Learning what HPr wants from a binder, one variant at a time

Target, the phosphocarrier protein HPr from Eubacteriales: MQETFEFVVSNPMGLHANIADQLARTASLYQSDFTLNYDGRTVNLKSVMGVISLGVPQKARLSIVVSGDDAKAGIAALTKKIQELAL
Parent sequence at the start, a 93-residue minibinder: SDEEILERFKALKKEVAKLLIKFLGLDPDADLSDFPPVDSVEDAEEQLRQFRRSAVENMEQVEEEKGTGGDPKQKRLKKEVEDRFDAMEALLQ

Here is the predicted structure of the unmutated complex.
């Protein structure tokens, strides 16, 4: 199973450490692979330092690909977390 | 060689990540193996610029939020981070 979604970062500080940590923790609850794509680069969303190293700013357009047996549940949980964080 | 430069760059990046985990108060067991791939020295230069900017912004936010800008331990960690970024920059020149 593969699910994809895109969003634009509205948070003034982008994907800073606290947000990156919370997204990684949410993704880690699922067996699926979560791949973050930004500006032609990819990183494992479960890796906090990988996400931080991308330097994702406000207004960045991101795509996230979730692949695995629980991909639908994983993407639903992640999108809910993104809304809760007002990201 | 470019191969040796990129291997050293990746090692220094991992050292920076460990220091940042400590500075930022993140999970000490965080997975450090999944940085974006580095395909060339030019790519390494751009990744360094982005990572350094992000690291500085995150360290400054933590200092502001927690009022730790004068703490000797945090000052030492910040300096260690900056020294590694300087080493990465010198490596790519």
């Amino acid at each position: 199973m593969q699910e994809t979604f895109e969003f634009v970062v509205s948070n003034p500080m982008g994907l800073h450490a606290n947000i990156a940590d919370q997204l990684a923790r949410t993704a880690s609850l699922y067996q699926s692979d979560f791949t973050l794509n930004y500006d032609g680069r990819t990183v494992n969303l479960k890796s906090v330092m990988g996400v931080i190293s991308l330097g994702v700013p406000q207004k960045a357009r991101l795509s996230i690909v979730v692949s695995g047996d629980d991909a639908k549940a994983g993407i639903a949980a992640l999108t809910k977390k993104i809304q809760e964080l007002a990201l | 060689s470019d191969e040796e430069i990129l291997e050293r760059f990746k090692a220094l990046k991992k050292e920076v990540a460990k220091l940042l985990i400590k500075f930022l108060g993140l999970d000490p067991d965080a997975d450090l193996s999944d940085f974006p791939p580095v395909d060339s020295v030019e790519d390494a230069e751009e990744q360094l610029r982005q990572f350094r900017r992000s690291a500085v912004e995150n360290m400054e936010q933590v200092e502001e939020e927690k009022g730790t800008g004068g703490d000797p331990k945090q000052k030492r960690l910040k300096k260690e981070v900056e020294d590694r970024f300087d080493a990465m920059e010198a490596l790519l020149q």

HPr is a small bacterial protein that relays phosphate groups during sugar uptake. The site has a greasy middle, formed by target residues V48, M49, I52 and L54 with S53 among them. On one side lie target strand residues, including D39, R41, V43 and N44; on another lie M13, H16 and A17. The binder meets this surface with its first two helices and the loop between them. In the starting model, binder residues A17, L20, I21, F35 and F51 pack on the target's M49, D43 forms a salt bridge with the target's R41, and N58 reaches the target's H16 and A17.

Nobody has tested binding here: the structures and the effects on affinity both come from a structure prediction model. Every edit is to the binder. A variant's edits are kept only if predicted affinity increases; otherwise the parent sequence stays as it was, and the next variant starts from it again.

1. What happens when the loop edit P36M is combined with F51Y and R53I, both in helix 2? Predicted affinity stays about level, so the parent sequence is unchanged. P36 packs on the target's V43 and L54, while M36 packs on S53 instead. Y51 keeps F51's contacts with M49 and S53, perhaps because it is still aromatic. R53's side chain hydrogen-bonds to the backbone of the target's G55, and I53 has no steady contact to replace that. Binder D34 also loses its contacts with the target's N44. The contacts alone would suggest a loss, and they do not explain the level result.

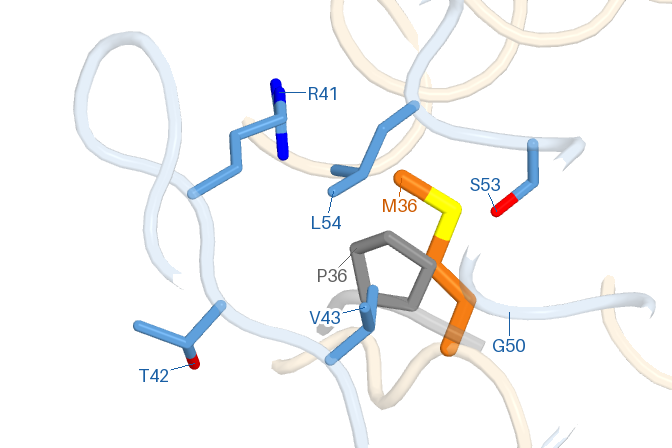
Close-up of P36M, with the old side chain in gray, the new one in orange and target residues, including V43, S53 and L54, in blue. Throughout, dashed lines are the polar contacts of just the one model drawn; the description keeps to bonds found in a majority of the models.

2. How does the parent sequence respond to L19R in helix 1, N58H in helix 2 and R84Y in helix 3? Predicted affinity decreases. Positions 19 and 84 have no steady contact with the target before or after. H58 keeps what N58 had, namely packing on the target's H16 and A17 and a side-chain hydrogen bond to the backbone of A17, and it adds packing on I52. The interface therefore does not account for the loss, and no one edit can be blamed.

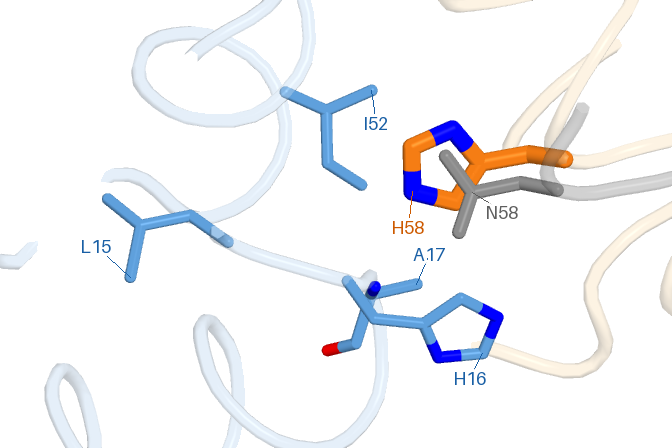
Close-up of N58H beside target residues H16, A17 and I52.

3. What does Q61H, a single edit in helix 2, do? It increases predicted affinity, and H61 joins the parent sequence. Q61 packs on the target's M13, and so does H61. Elsewhere, binder E46 now packs on the target's R41. One plausible reason is that histidine's aromatic ring suits the methionine side chain better than glutamine's polar amide does.

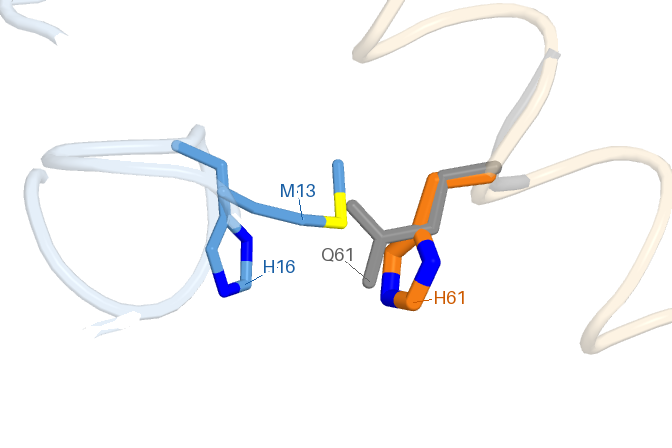
Close-up of Q61H beside target residues M13 and H16.

4. Can the parent sequence take L20R in helix 1 along with E46L and F51L in helix 2? Predicted affinity decreases sharply, and the model offers no binding pose it trusts, so there are no new contacts to compare. In the parent sequence, L20 packs on the target's M49, E46 on R41, and F51 on M49, I52 and S53. L20R probably hurts by setting a charge against greasy M49, but the three edits came together and their shares cannot be separated.

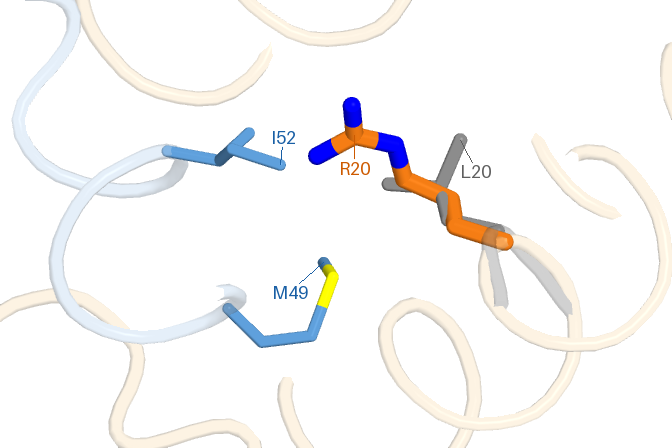
Close-up of L20R, with the variant laid onto the earlier design's pose, near target residues M49 and I52.

5. What if L20 becomes the larger L20F, while helix 2 takes E57N and N58L? Predicted affinity falls a long way, again without a reliable pose. L20 packs on the target's M49, and E57 only grazes M13. N58 does more, packing on H16 and A17 and hydrogen-bonding through its side chain to the backbone of A17. Leucine's side chain cannot make a hydrogen bond, which is a likely part of the loss, though L20F and E57N may contribute too.

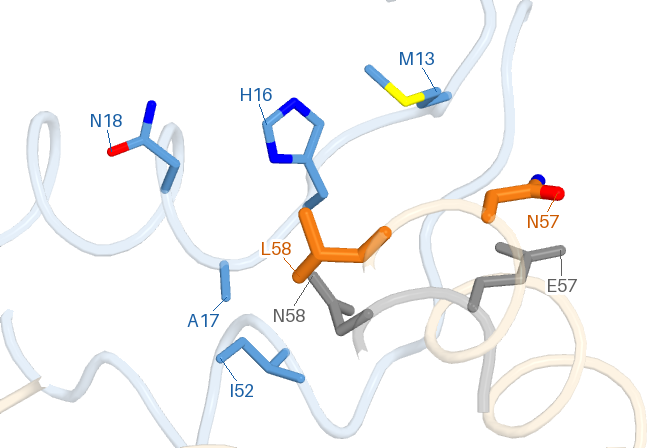
Close-up of N58L and E57N near target residues M13, H16 and A17.

6. How does the design fare with A17T in helix 1, L26M in the loop and R53E in helix 2? Predicted affinity decreases by a large margin, and the model cannot settle on a pose. Before the edits, A17 packs on the target's M49, L26 packs on D21, and R53 makes only slight contact with G55. None of these contacts looks large enough to explain such a drop, and the variant does not show which edit matters most.

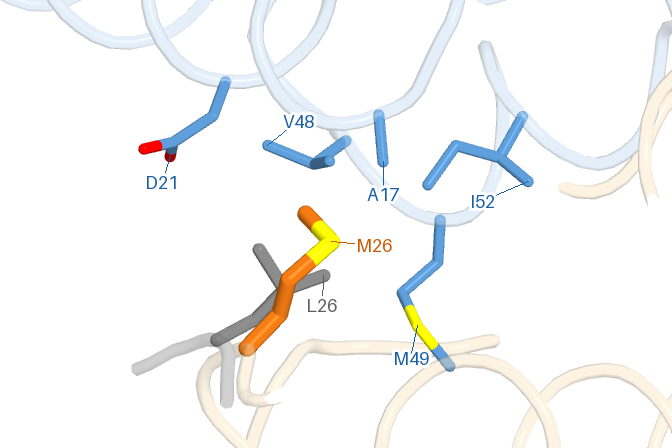
Close-up of L26M near target residues D21, V48 and M49.

7. What follows from D34Q in the loop with F51M and H61R in helix 2? There is a large decrease in predicted affinity, and no dependable pose. D34 packs on the target's N44, and its backbone hydrogen-bonds to S47. F51 packs on M49, I52 and S53, and H61 on M13. Two of the edits remove an aromatic ring from beside greasy target residues, which may be part of the problem, but the variant cannot divide the blame.

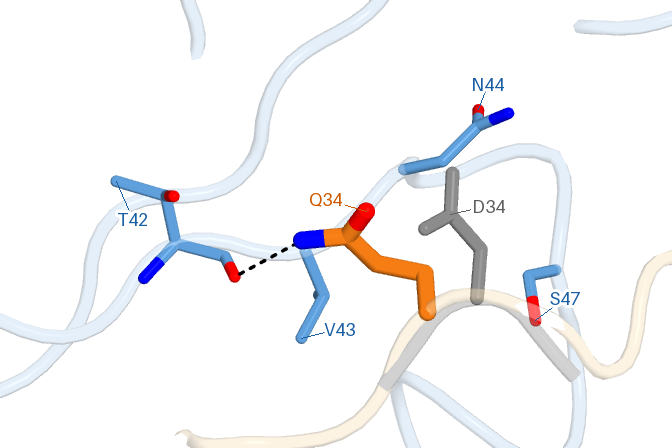
Close-up of D34Q near target residues N44 and S47.

8. Does the site accept P36K in the loop together with E46I and E57D in helix 2? Predicted affinity decreases. P36 packs on the target's L54, whereas K36 packs on R41, which carries the same positive charge. I46 still packs on R41, as E46 did, but without a negative charge to offer it. D57 loses E57's slight touch on M13, binder F35 loses S53, and binder L26 gains V48. The likeliest reason is the poorer charge match around R41, to which both P36K and E46I contribute.

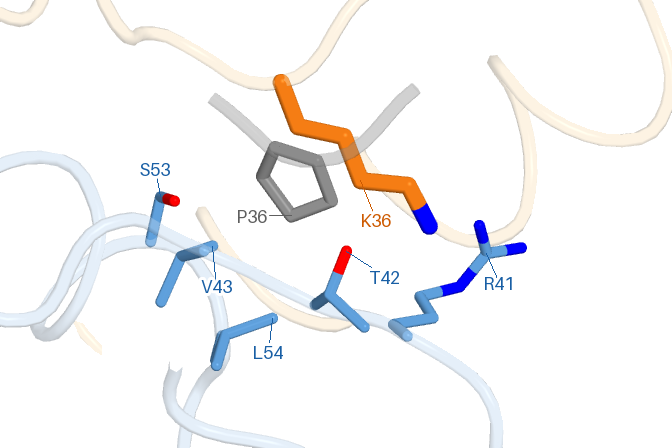
Close-up of P36K near target residues R41, V43 and L54.

9. What does Q50K in helix 2 do by itself? Predicted affinity barely moves, so Q50 stays in the parent sequence. Q50 hydrogen-bonds to the target's R41. K50 instead forms a salt bridge with the target's D39, while sitting close to the like charge of R41. Binder F35 also gains packing on G50. Attraction to D39 and repulsion from R41 may roughly cancel.

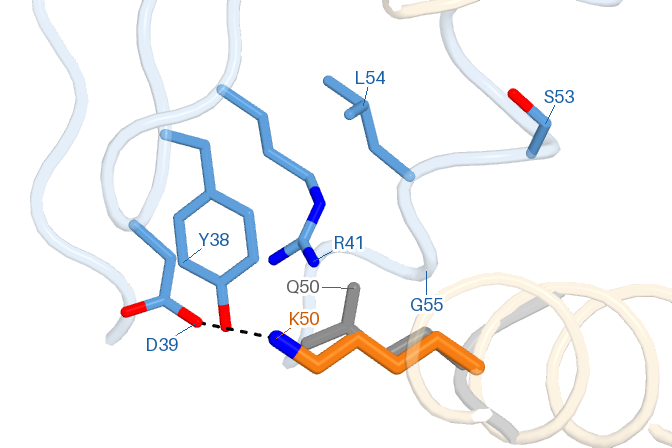
Close-up of Q50K near target residues D39 and R41.

10. How much depends on the negative charge of D43 in helix 2, if the only edit is D43N? Enough that predicted affinity decreases. D43 forms a salt bridge with the target's R41, and N43 has no steady contact with the target. Binder E46 and Q47 stop packing on R41 as well. Asparagine is close to aspartate in size but neutral, so the lost charge is the probable cause.

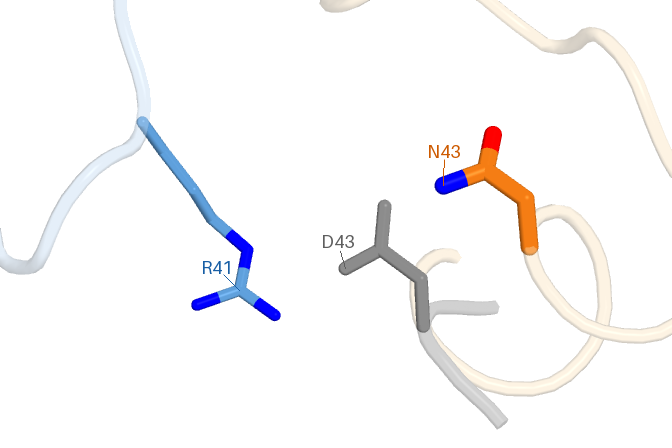
Close-up of D43N beside target residue R41.

11. What becomes of the parent sequence with I21T in helix 1, A30L in the loop and Q50R in helix 2? Predicted affinity increases, and all three edits are carried forward. T21 merely brushes the target's M49, where I21 packed on it. L30 packs on V48, where A30 had no steady contact. R50 gives up Q50's hydrogen bond to R41 for a salt bridge with D39, again near R41's like charge. Binder F35 gains G50, while E46 and Q47 lose R41. The new greasy contact at V48 may help, but the three edits cannot be ranked.

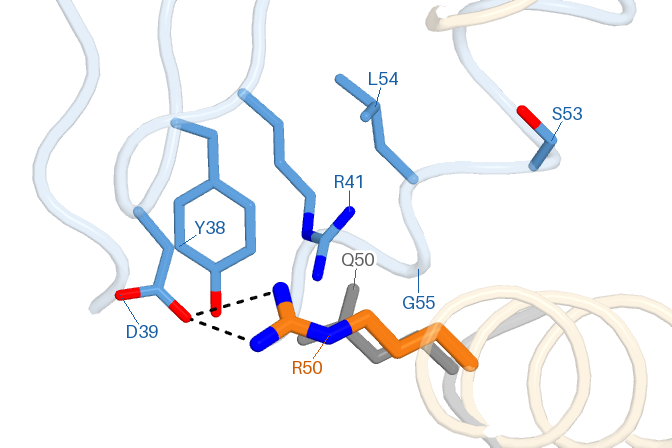
Close-up of Q50R near target residues D39 and R41.

12. Now that position 50 holds arginine, what do A17V and L20A in helix 1 do alongside R50Y in helix 2? Predicted affinity decreases greatly. V17 still packs on the target's M49, but A20 hardly reaches it, where L20 packed well. Y50 packs on R41 and loses R50's salt bridge with D39. Binder D43 also loses its salt bridge with R41, although binder L26 gains V48. The loss fits a smaller greasy surface and fewer charge pairs, with the edits' shares unknown.

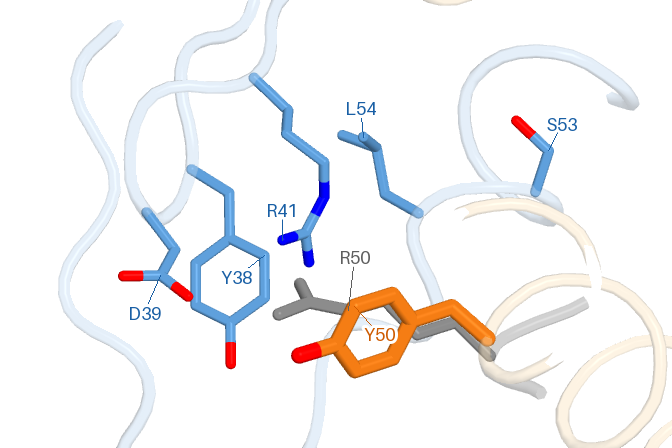
Close-up of R50Y near target residues D39 and R41.

13. What if A17V is paired instead with Q47E and F51E, both in helix 2? Again predicted affinity drops far below the parent sequence's, and the binder settles in a different pose. V17 packs on the target's I52 rather than M49, and E47 loses Q47's light touch on R41 and S53. F51 had packed on M49 and S53. E51 packs on S47 and M49, and its side chain hydrogen-bonds to S47 and to the backbone of V48 and M49. Even with those bonds, a charged side chain is probably a poor substitute for an aromatic one in this greasy area, though all three edits changed together.

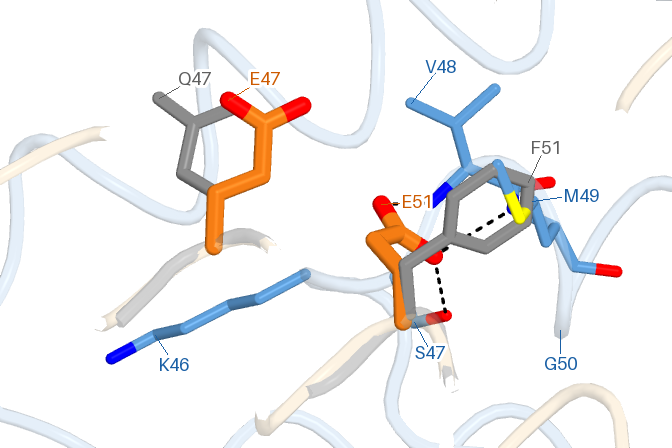
Close-up of F51E and Q47E near target residues S47, V48 and M49, with the old binder laid onto the new pose.

14. Does a bigger side chain help at L24W in helix 1, when Q47R and H61R are made in helix 2? Predicted affinity decreases substantially. W24 packs on the target's A17, M49 and I52, where L24 only skimmed A17 and I52. R61 still packs on M13, as H61 did, while R47 comes close to the like charge of R41. Binder D34 loses its backbone hydrogen bond to S47, and binder F51 its packing on M49. Tryptophan's bulk may disturb these neighbors, but the contacts cannot show which edit is responsible.

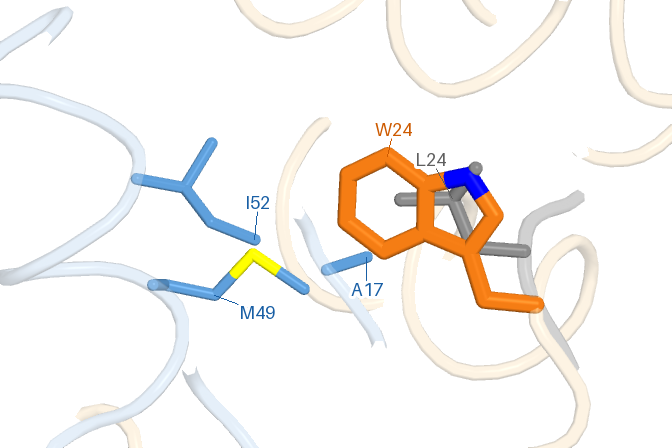
Close-up of L24W near target residues A17, M49 and I52.

15. What does A17F in helix 1 do as the only edit? It decreases predicted affinity. A17 packs on the target's M49; F17 packs on M49 and S53. Yet binder F35 loses its packing on M49, G50 and S53, and binder R50's new packing on D39 does not make up for it. The larger ring probably takes space that F35 needs.

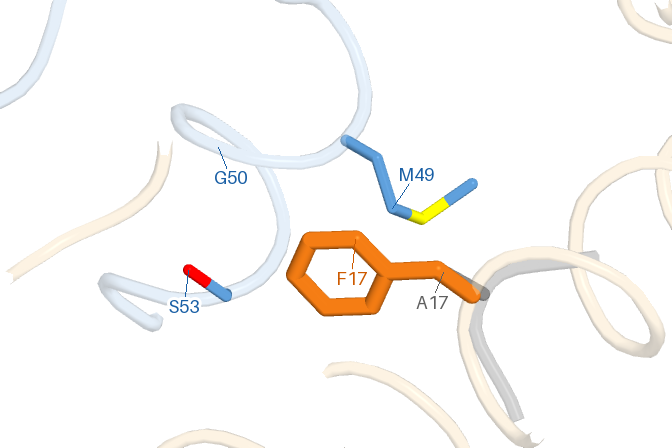
Close-up of A17F near target residues M49, G50 and S53.

16. Is anything gained or lost by trimming a loop side chain with L32V alone? Predicted affinity is essentially unchanged, and L32 remains. Both L32 and V32 make only slight contact with the target's M49, which suits a level result. Binder F51 does lose its packing on M49, with no clear cost.

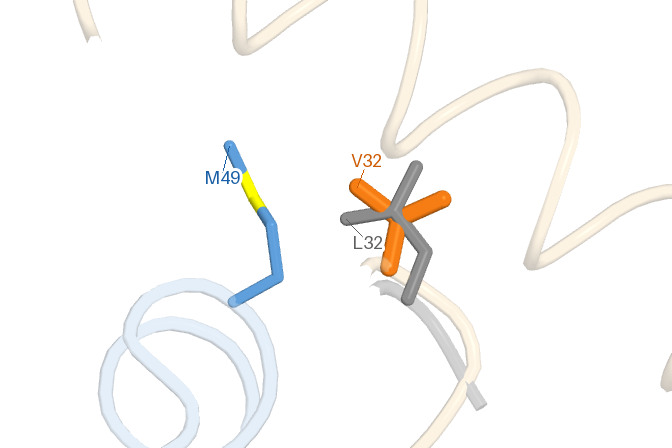
Close-up of L32V beside target residue M49.

17. And what if L32V returns with S54G and E64R, both in helix 2? Predicted affinity increases, and the three edits enter the parent sequence. V32 touches M49 as lightly as L32 did. S54 packs on the target's I52 and its side chain hydrogen-bonds to the backbone there; G54 just grazes I52 and G55. Position 64 has no steady contact either way. Elsewhere, binder E46 regains R41, R50 adds packing on D39 and R41, and F51 loses M49. Since L32V alone changes little, the gain probably needs S54G, E64R or the combination, but which of these is unresolved.

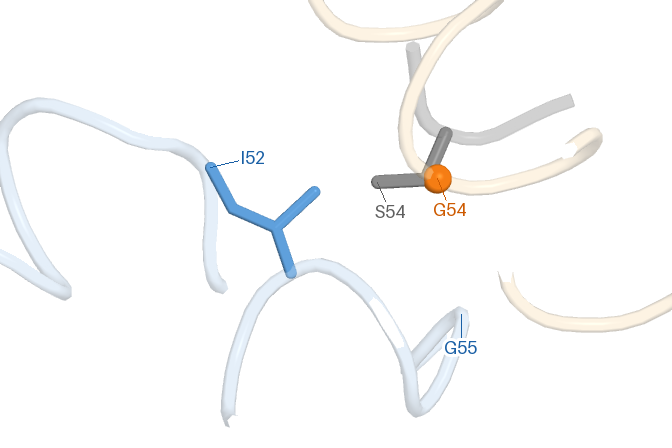
Close-up of S54G near target residues I52 and G55.

The best design overall is therefore the last parent sequence, which carries Q61H, I21T, A30L, Q50R, L32V, S54G and E64R. Its predicted affinity is far higher than the starting design's, and the model is confident of its interface.

Final sequence: SDEEILERFKALKKEVAKLLTKFLGLDPDLDVSDFPPVDSVEDAEEQLRRFRRGAVENMEHVEREKGTGGDPKQKRLKKEVEDRFDAMEALLQ

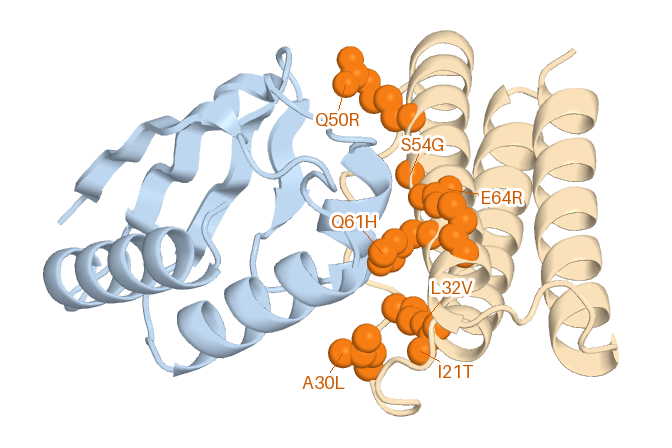
The whole final complex, with the target in pale blue, the binder in pale orange and the side chains that differ from the start as orange spheres.

What, then, does this target want from a binder? For its greasy middle, the predictions favor fitted, uncharged side chains. Alanine at binder position 17 is best supported, since phenylalanine alone lowers predicted affinity, and threonine and valine appear only in variants that lose. Leucine at 20 and an aromatic residue at 51 also look favorable, though their replacements were always tested in company. Leucine at 30, against the target's V48, belongs to a winning set.

Around the target's R41, the predictions favor negative charge. D43 is the clearest case, because neutral asparagine alone costs affinity. Glutamate at 46 fits the same pattern with less certainty. Position 50 can carry a positive charge that pairs with the target's D39: lysine alone is neutral, and arginine arrives in a winning set.

Near the target's M13, H16 and A17, histidine at 61 is favored on its own evidence, and keeping asparagine at 58 looks prudent. What the predictions advise against is charge pressed onto the greasy middle, extra positive charge crowding R41 without a partner, and bulk at position 17. They also warn against counting contacts: position 54 gives up a hydrogen bond within a set that improves.